The target was the bacterial acyl-CoA thioester hydrolase YbgC: MKVEPAEQSESIRPFSIRVRVYYEDTDAAGVVYYANYLKFMERARTDHLRSMGIHHGDQKSGENLAFVVVNADISYHKPARLDDELWVSSALPELGRSALVFEQQVRRDGAEGELLCSGRIRAACVYADSLKPRSLPAIMRVSKESN

The starting binder was this nanobody, numbered sequentially along its chain: DVQLVESGGGLVQAGGSLRLSCAASGFTINNYDMYWGRQAPGKGREWVSGIIGGGVYKAYASSVKGRFTISRDNAKNTLYLQMNNLKPEDTALYYCVKANGPVAMFTFPLSPNLYWGQGTQVTVSS

Every structure here, and every gain, loss or lack of change, was computed rather than measured.

The first trial, p.Tyr35Gly + p.Ile52Arg + p.Val56Leu + p.Phe108Ile, was predicted to destabilize the complex greatly. Binder Tyr35 and Ile52 had rested against target Tyr34 and Leu38, respectively, while binder Val56 lay along a target strand. The variant could not be placed reliably. Removing a ring and bringing a charge toward a hydrophobic helix face were both plausible causes.

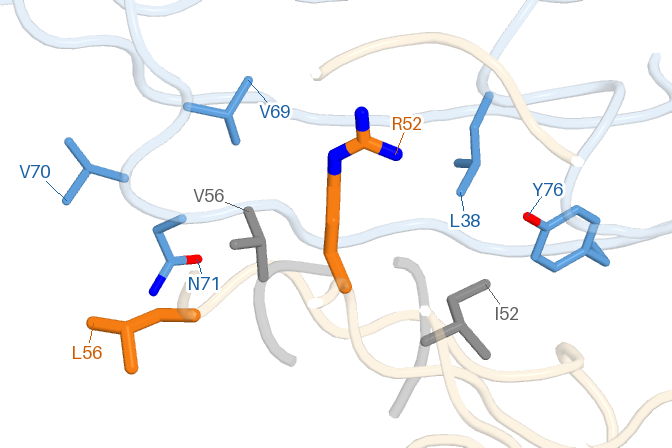
The edits p.Val56Leu and p.Ile52Arg near target Leu38, Val69 and Asn71, with old side chains in gray, new ones in orange and target residues in blue. Only one of the repeated predictions is pictured each time, with dashes for its possible hydrogen bonds; a bond that most other predictions lack is treated as absent in the text.

Next came p.Pro102Trp + p.Val103Tyr in CDR3, a large predicted loss. Binder Pro102 had touched target Tyr33, and binder Val103 had shared a backbone hydrogen bond with target Tyr34. No dependable model of the complex emerged, perhaps because such bulky rings did not fit where the backbones came so close.

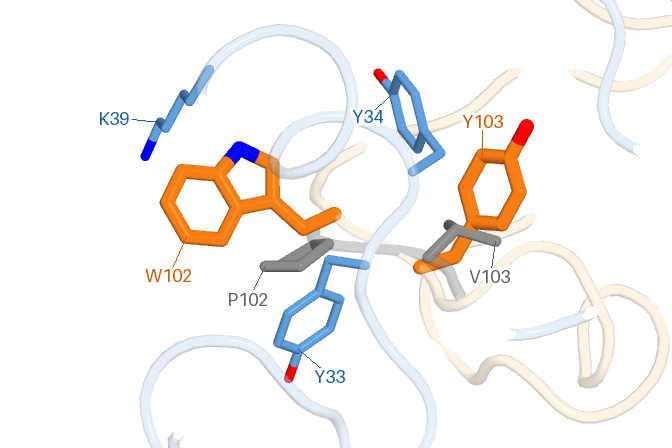
The edits p.Pro102Trp and p.Val103Tyr beside target Tyr33, Tyr34 and Lys39.

With p.Tyr57Gln + p.Phe106Trp, the nanobody was predicted to bind far worse. Its Tyr57, in CDR2, had nestled among target Leu38, Val69, Ala72 and Ile74 and hydrogen-bonded to target Arg45. Its Phe106 had leaned on the target loop from His77 to Pro79. Glutamine probably filled the hydrophobic site poorly, but the new arrangement was uncertain, and neither edit could be blamed alone.

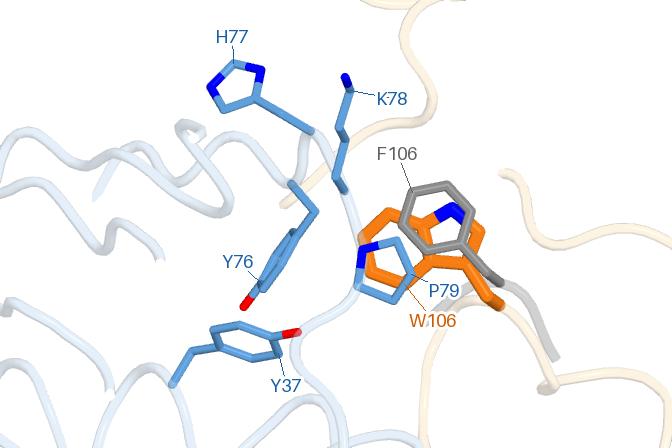
The edit p.Phe106Trp beside target His77, Lys78 and Pro79.

The fourth trial, p.Ile52Glu + p.Val56Ile + p.Asn100Asp + p.Ala104Ser, was predicted to be roughly harmless, and the parent sequence, meaning the best so far, stayed unchanged. Binder Ser104 formed hydrogen bonds to target Asp27 and the backbone of target Val31 and Val32, and binder Ile56 reached target Val70. However, binder Glu52 gave up target Leu38, and binder Tyr57 and Ala59 came away from target Ile74. The polar gains may have offset the hydrophobic losses.

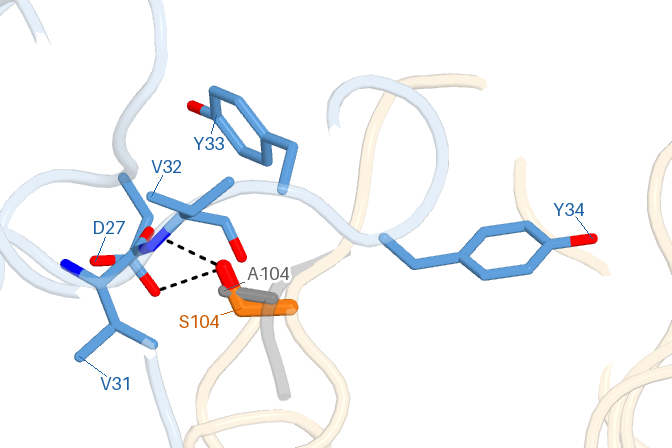
The edit p.Ala104Ser with target Asp27, Val31 and Val32.

The pair p.Tyr35Gln + p.Thr107Glu was predicted to be harmful. Binder Gln35 only grazed target Tyr34, and where binder Thr107 had hydrogen-bonded to target Asp27, glutamate set one negative charge beside another. Repulsion was a likely contributor, although CDR2 also lost a backbone bond to target Ala72 and its packing against target Ile74.

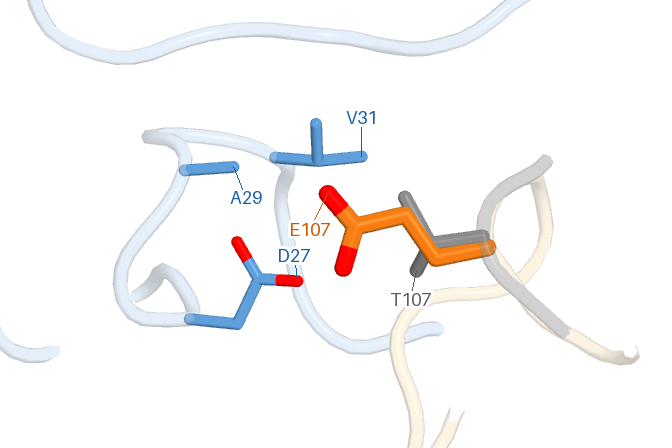
The edit p.Thr107Glu near target Asp27, Ala29 and Val31.

The sixth trial, p.Ile52Val + p.Val56Leu + p.Tyr57Phe + p.Ala59Phe, gave a large predicted loss and no trustworthy placement. These CDR2 side chains were all hydrophobic, but phenylalanine at 57 lacked the hydroxyl for target Arg45. At 59 it added a ring where a methyl group had met target Ile74 and Tyr76. Shape and hydrogen bonding therefore seemed to matter too.

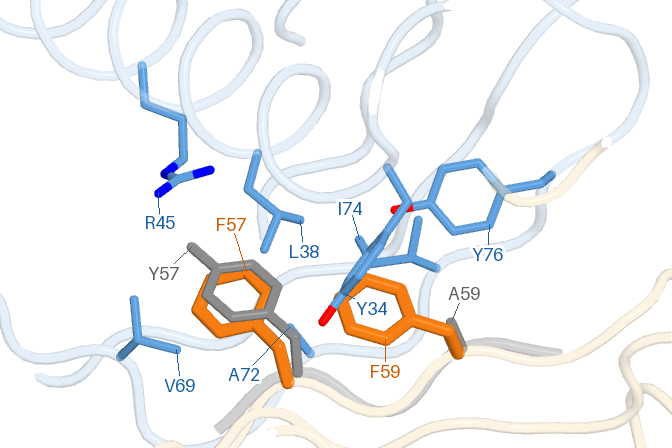
The edits p.Tyr57Phe and p.Ala59Phe among target Leu38, Arg45, Ile74 and Tyr76.

Back in CDR3, p.Pro102Thr + p.Ala104Pro was predicted to destabilize the complex. Binder Thr102 lost hold of target Tyr33, and binder Pro104 kept that residue but left target Asp27 and Val31. A new backbone bond from binder Ser62 to target Tyr76 apparently did not make up for the looser fit.

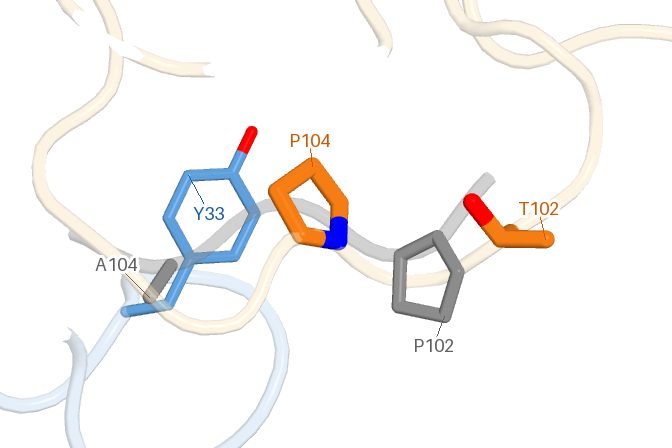
The edits p.Pro102Thr and p.Ala104Pro near target Tyr33, with the old binder laid onto the new pose.

The eighth trial, p.Ile52Phe + p.Val56Leu + p.Ala59Val + p.Phe106Leu, was predicted to be very harmful. The old residues had touched the target's helix, strand and adjoining loop, and the new complex was too uncertain to read. Enlarging three CDR2 side chains together may have crowded the interface, but no single edit could be judged.

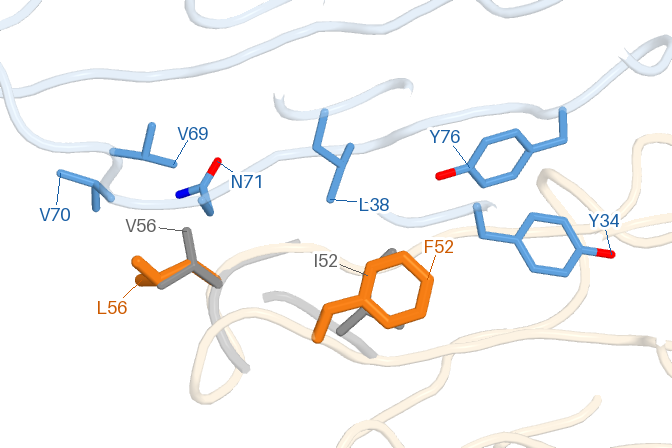
The edits p.Ile52Phe and p.Val56Leu near target Tyr34, Leu38, Val69 and Asn71.

Then p.Phe106Tyr + p.Pro112Lys, both in CDR3, produced a predicted gain and entered the parent sequence. Binder Tyr106 kept only Pro79 of its former target partners, and binder Lys112 made no lasting contact. Elsewhere, binder Ser62 gained a backbone bond to target Tyr76, and binder Thr107 settled against target Asp27. Those adjustments may have helped, but the edited residues' own contacts did not explain the result.

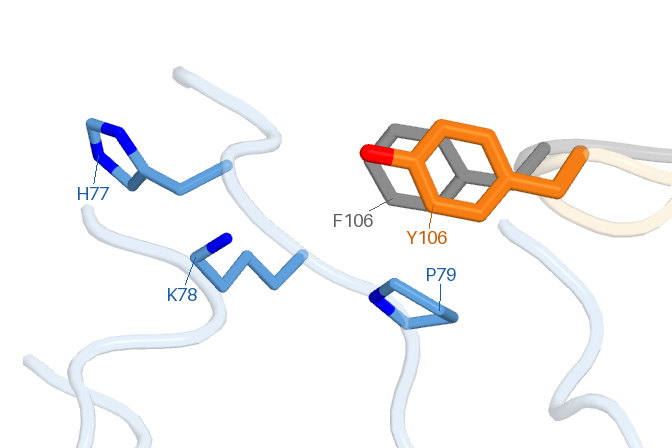
The edit p.Phe106Tyr beside target His77, Lys78 and Pro79.

On that background, p.Ile52Phe + p.Gly53Ala + p.Ala104Ser + p.Leu110Asp was predicted to stabilize the complex greatly, and all four edits were carried forward. Binder Phe52 spanned target Ala35 as well as Leu38, and binder Ser104 hydrogen-bonded to target Asp27, while binder Thr107 lost its own bond there. Binder Tyr106 moved from target Pro79 to Ala29 and Val31. Binder Ala53 and Asp110 had no consistent target partner.

Wider coverage of the helix and a hydroxyl suited to the carboxylate offered a reasonable explanation. Yet p.Ile52Phe had appeared in a large predicted loss and p.Ala104Ser in a neutral trial, so the credit belonged to the combination.

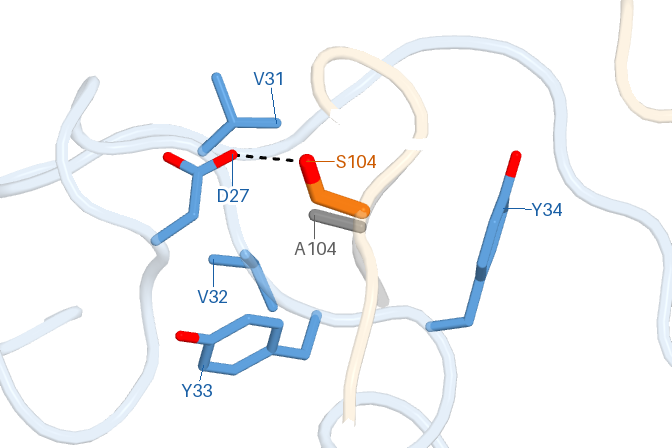
The edit p.Ala104Ser with target Asp27, Val31 and Tyr33.

Against this parent sequence, p.Tyr57Leu + p.Ala59Ile + p.Pro102His + p.Thr107Tyr was predicted to bind far worse. The CDR2 edits altered residues facing target Ile74 and its surroundings, and the CDR3 edits enlarged those touching target Tyr33 and Asp27. Both patches may have suffered, although no reliable structure showed how.

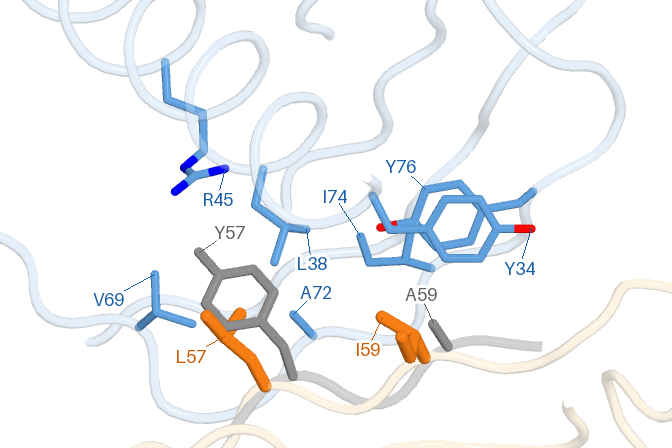
The edits p.Tyr57Leu and p.Ala59Ile among target Leu38, Arg45, Ile74 and Tyr76.

The twelfth trial, p.Phe52Leu + p.Tyr57Leu, brought a large predicted loss. Binder Leu52 still met target Leu38 but fell short of Ala35. Binder Leu57 kept target Leu38 and Ala72 while losing Val69, Ile74 and the hydrogen bond to Arg45. Binder Lys65 and Thr107 regained hydrogen bonds to target Ser75 and Asp27, respectively, which seemed poor compensation for the reach of the aromatic rings.

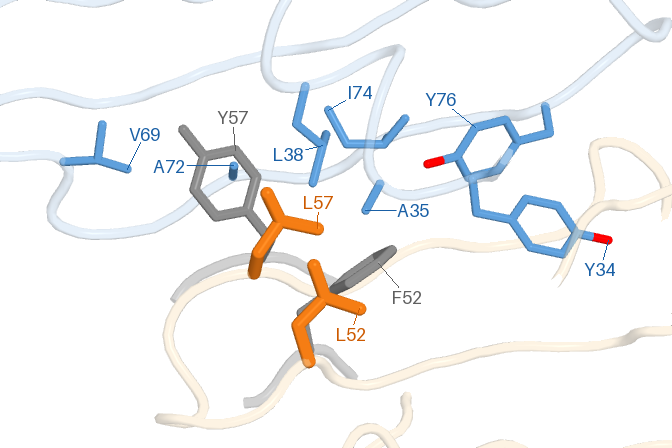
The edits p.Phe52Leu and p.Tyr57Leu near target Ala35, Leu38, Val69, Ala72 and Ile74.

Next, p.Phe52Arg + p.Ala59Arg was predicted to destabilize the complex severely. The replaced residues had faced target Ala35, Leu38, Ile74 and Tyr76, and the variant found no convincing position. That largely nonpolar surface probably offered little in return for burying long, charged side chains.

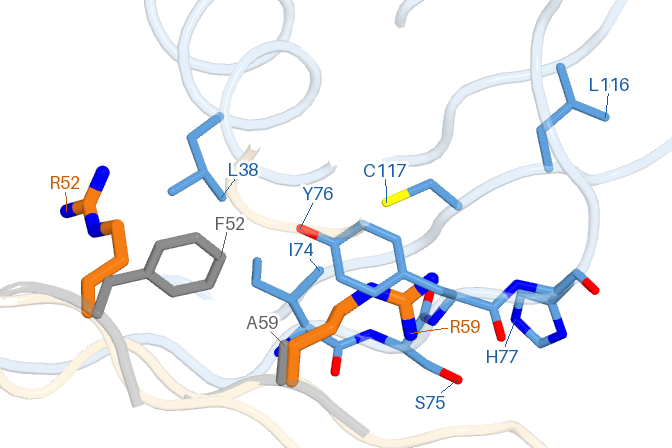
The edits p.Phe52Arg and p.Ala59Arg near target Leu38, Ile74 and Tyr76, with the variant laid onto the earlier design's pose.

The combination p.Phe52Leu + p.Tyr57Ala + p.Tyr106Ser + p.Thr107Val was predicted to be strongly harmful. Binder Leu52 again missed target Ala35, and binder Ala57 merely brushed target Leu38 and Ala72. In CDR3, Ser106 hydrogen-bonded to target Asp27 and Val107 stayed against it, which suggested that the emptied space around CDR2 was the greater problem.

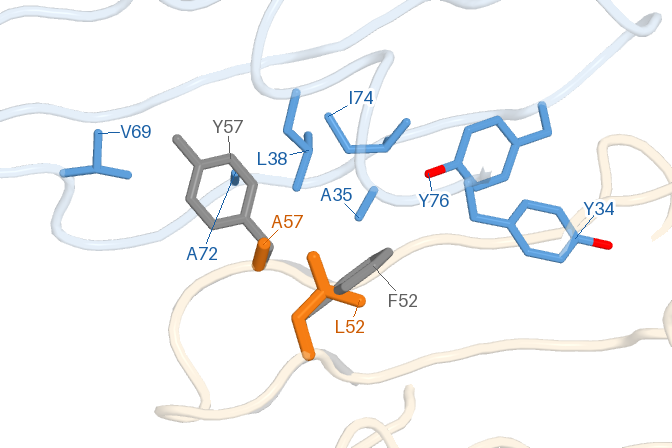
The edits p.Phe52Leu and p.Tyr57Ala near target Ala35, Leu38 and Ala72.

With p.Ala59Phe + p.Pro102Asn + p.Val103Ile + p.Tyr106Phe, the nanobody was predicted to bind much worse. Its Asn102 and Ile103 preserved the old contacts, but its Phe106 no longer engaged the target steadily. Binder Phe59 added contact with target Leu38, while binder Tyr57 lost target Ile74 and the bond to Arg45. The new ring may have won its space at that neighbor's expense.

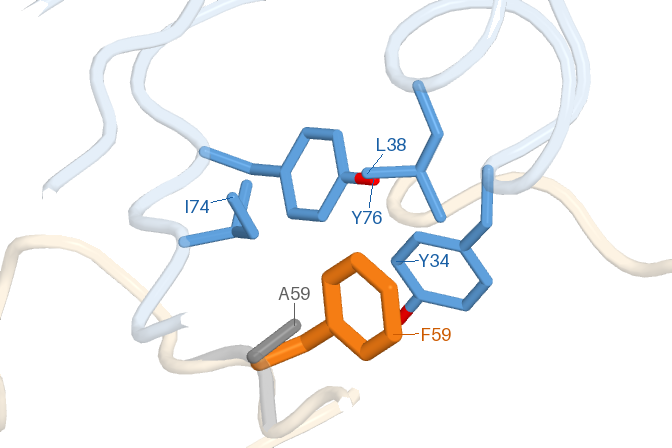
The edit p.Ala59Phe among target Tyr34, Leu38, Ile74 and Tyr76.

The best design overall came from the tenth trial and was predicted to bind far better than the start. It carried p.Ile52Phe + p.Gly53Ala + p.Ala104Ser + p.Phe106Tyr + p.Leu110Asp + p.Pro112Lys: DVQLVESGGGLVQAGGSLRLSCAASGFTINNYDMYWGRQAPGKGREWVSGIFAGGVYKAYASSVKGRFTISRDNAKNTLYLQMNNLKPEDTALYYCVKANGPVSMYTFPDSKNLYWGQGTQVTVSS

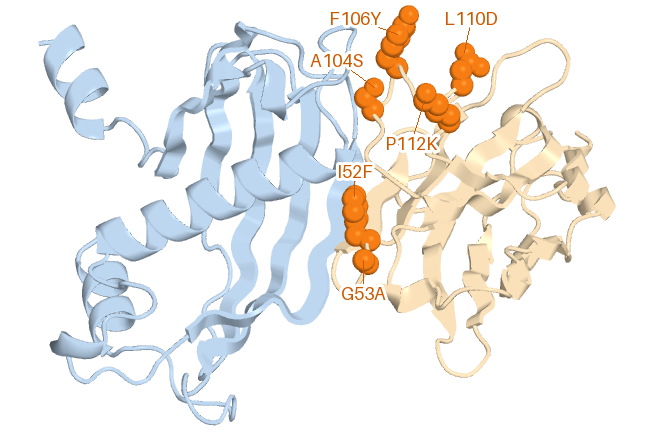
The whole final complex, with the target in pale blue, the binder in pale orange and side chains that differ from the start as orange spheres.

So what did this target want from a binder? The predictions favored backbone pairing of binder Val56, Lys58, Tyr60 and Ser62 with the target strand at Ala72, Ile74 and Tyr76, supported by binder Trp47 and Met105 against target Tyr34 and Tyr76. In CDR2 they favored phenylalanine at 52 to cover the helix, tyrosine at 57 to combine hydrophobic packing with a bond to target Arg45, and a small alanine at 59. In CDR3 they favored Pro102 and Val103 against target Tyr33 and Tyr34, a small hydrogen-bond donor at 104 for target Asp27, and tyrosine at 106 beside target Ala29 and Val31.

They disfavored designs that replaced binder Tyr57 or Pro102, enlarged binder Ala59, put leucine at 56, aimed arginine at the hydrophobic face or set an acid beside target Asp27. Because edits always came in groups, each of these preferences remained an inference from combinations.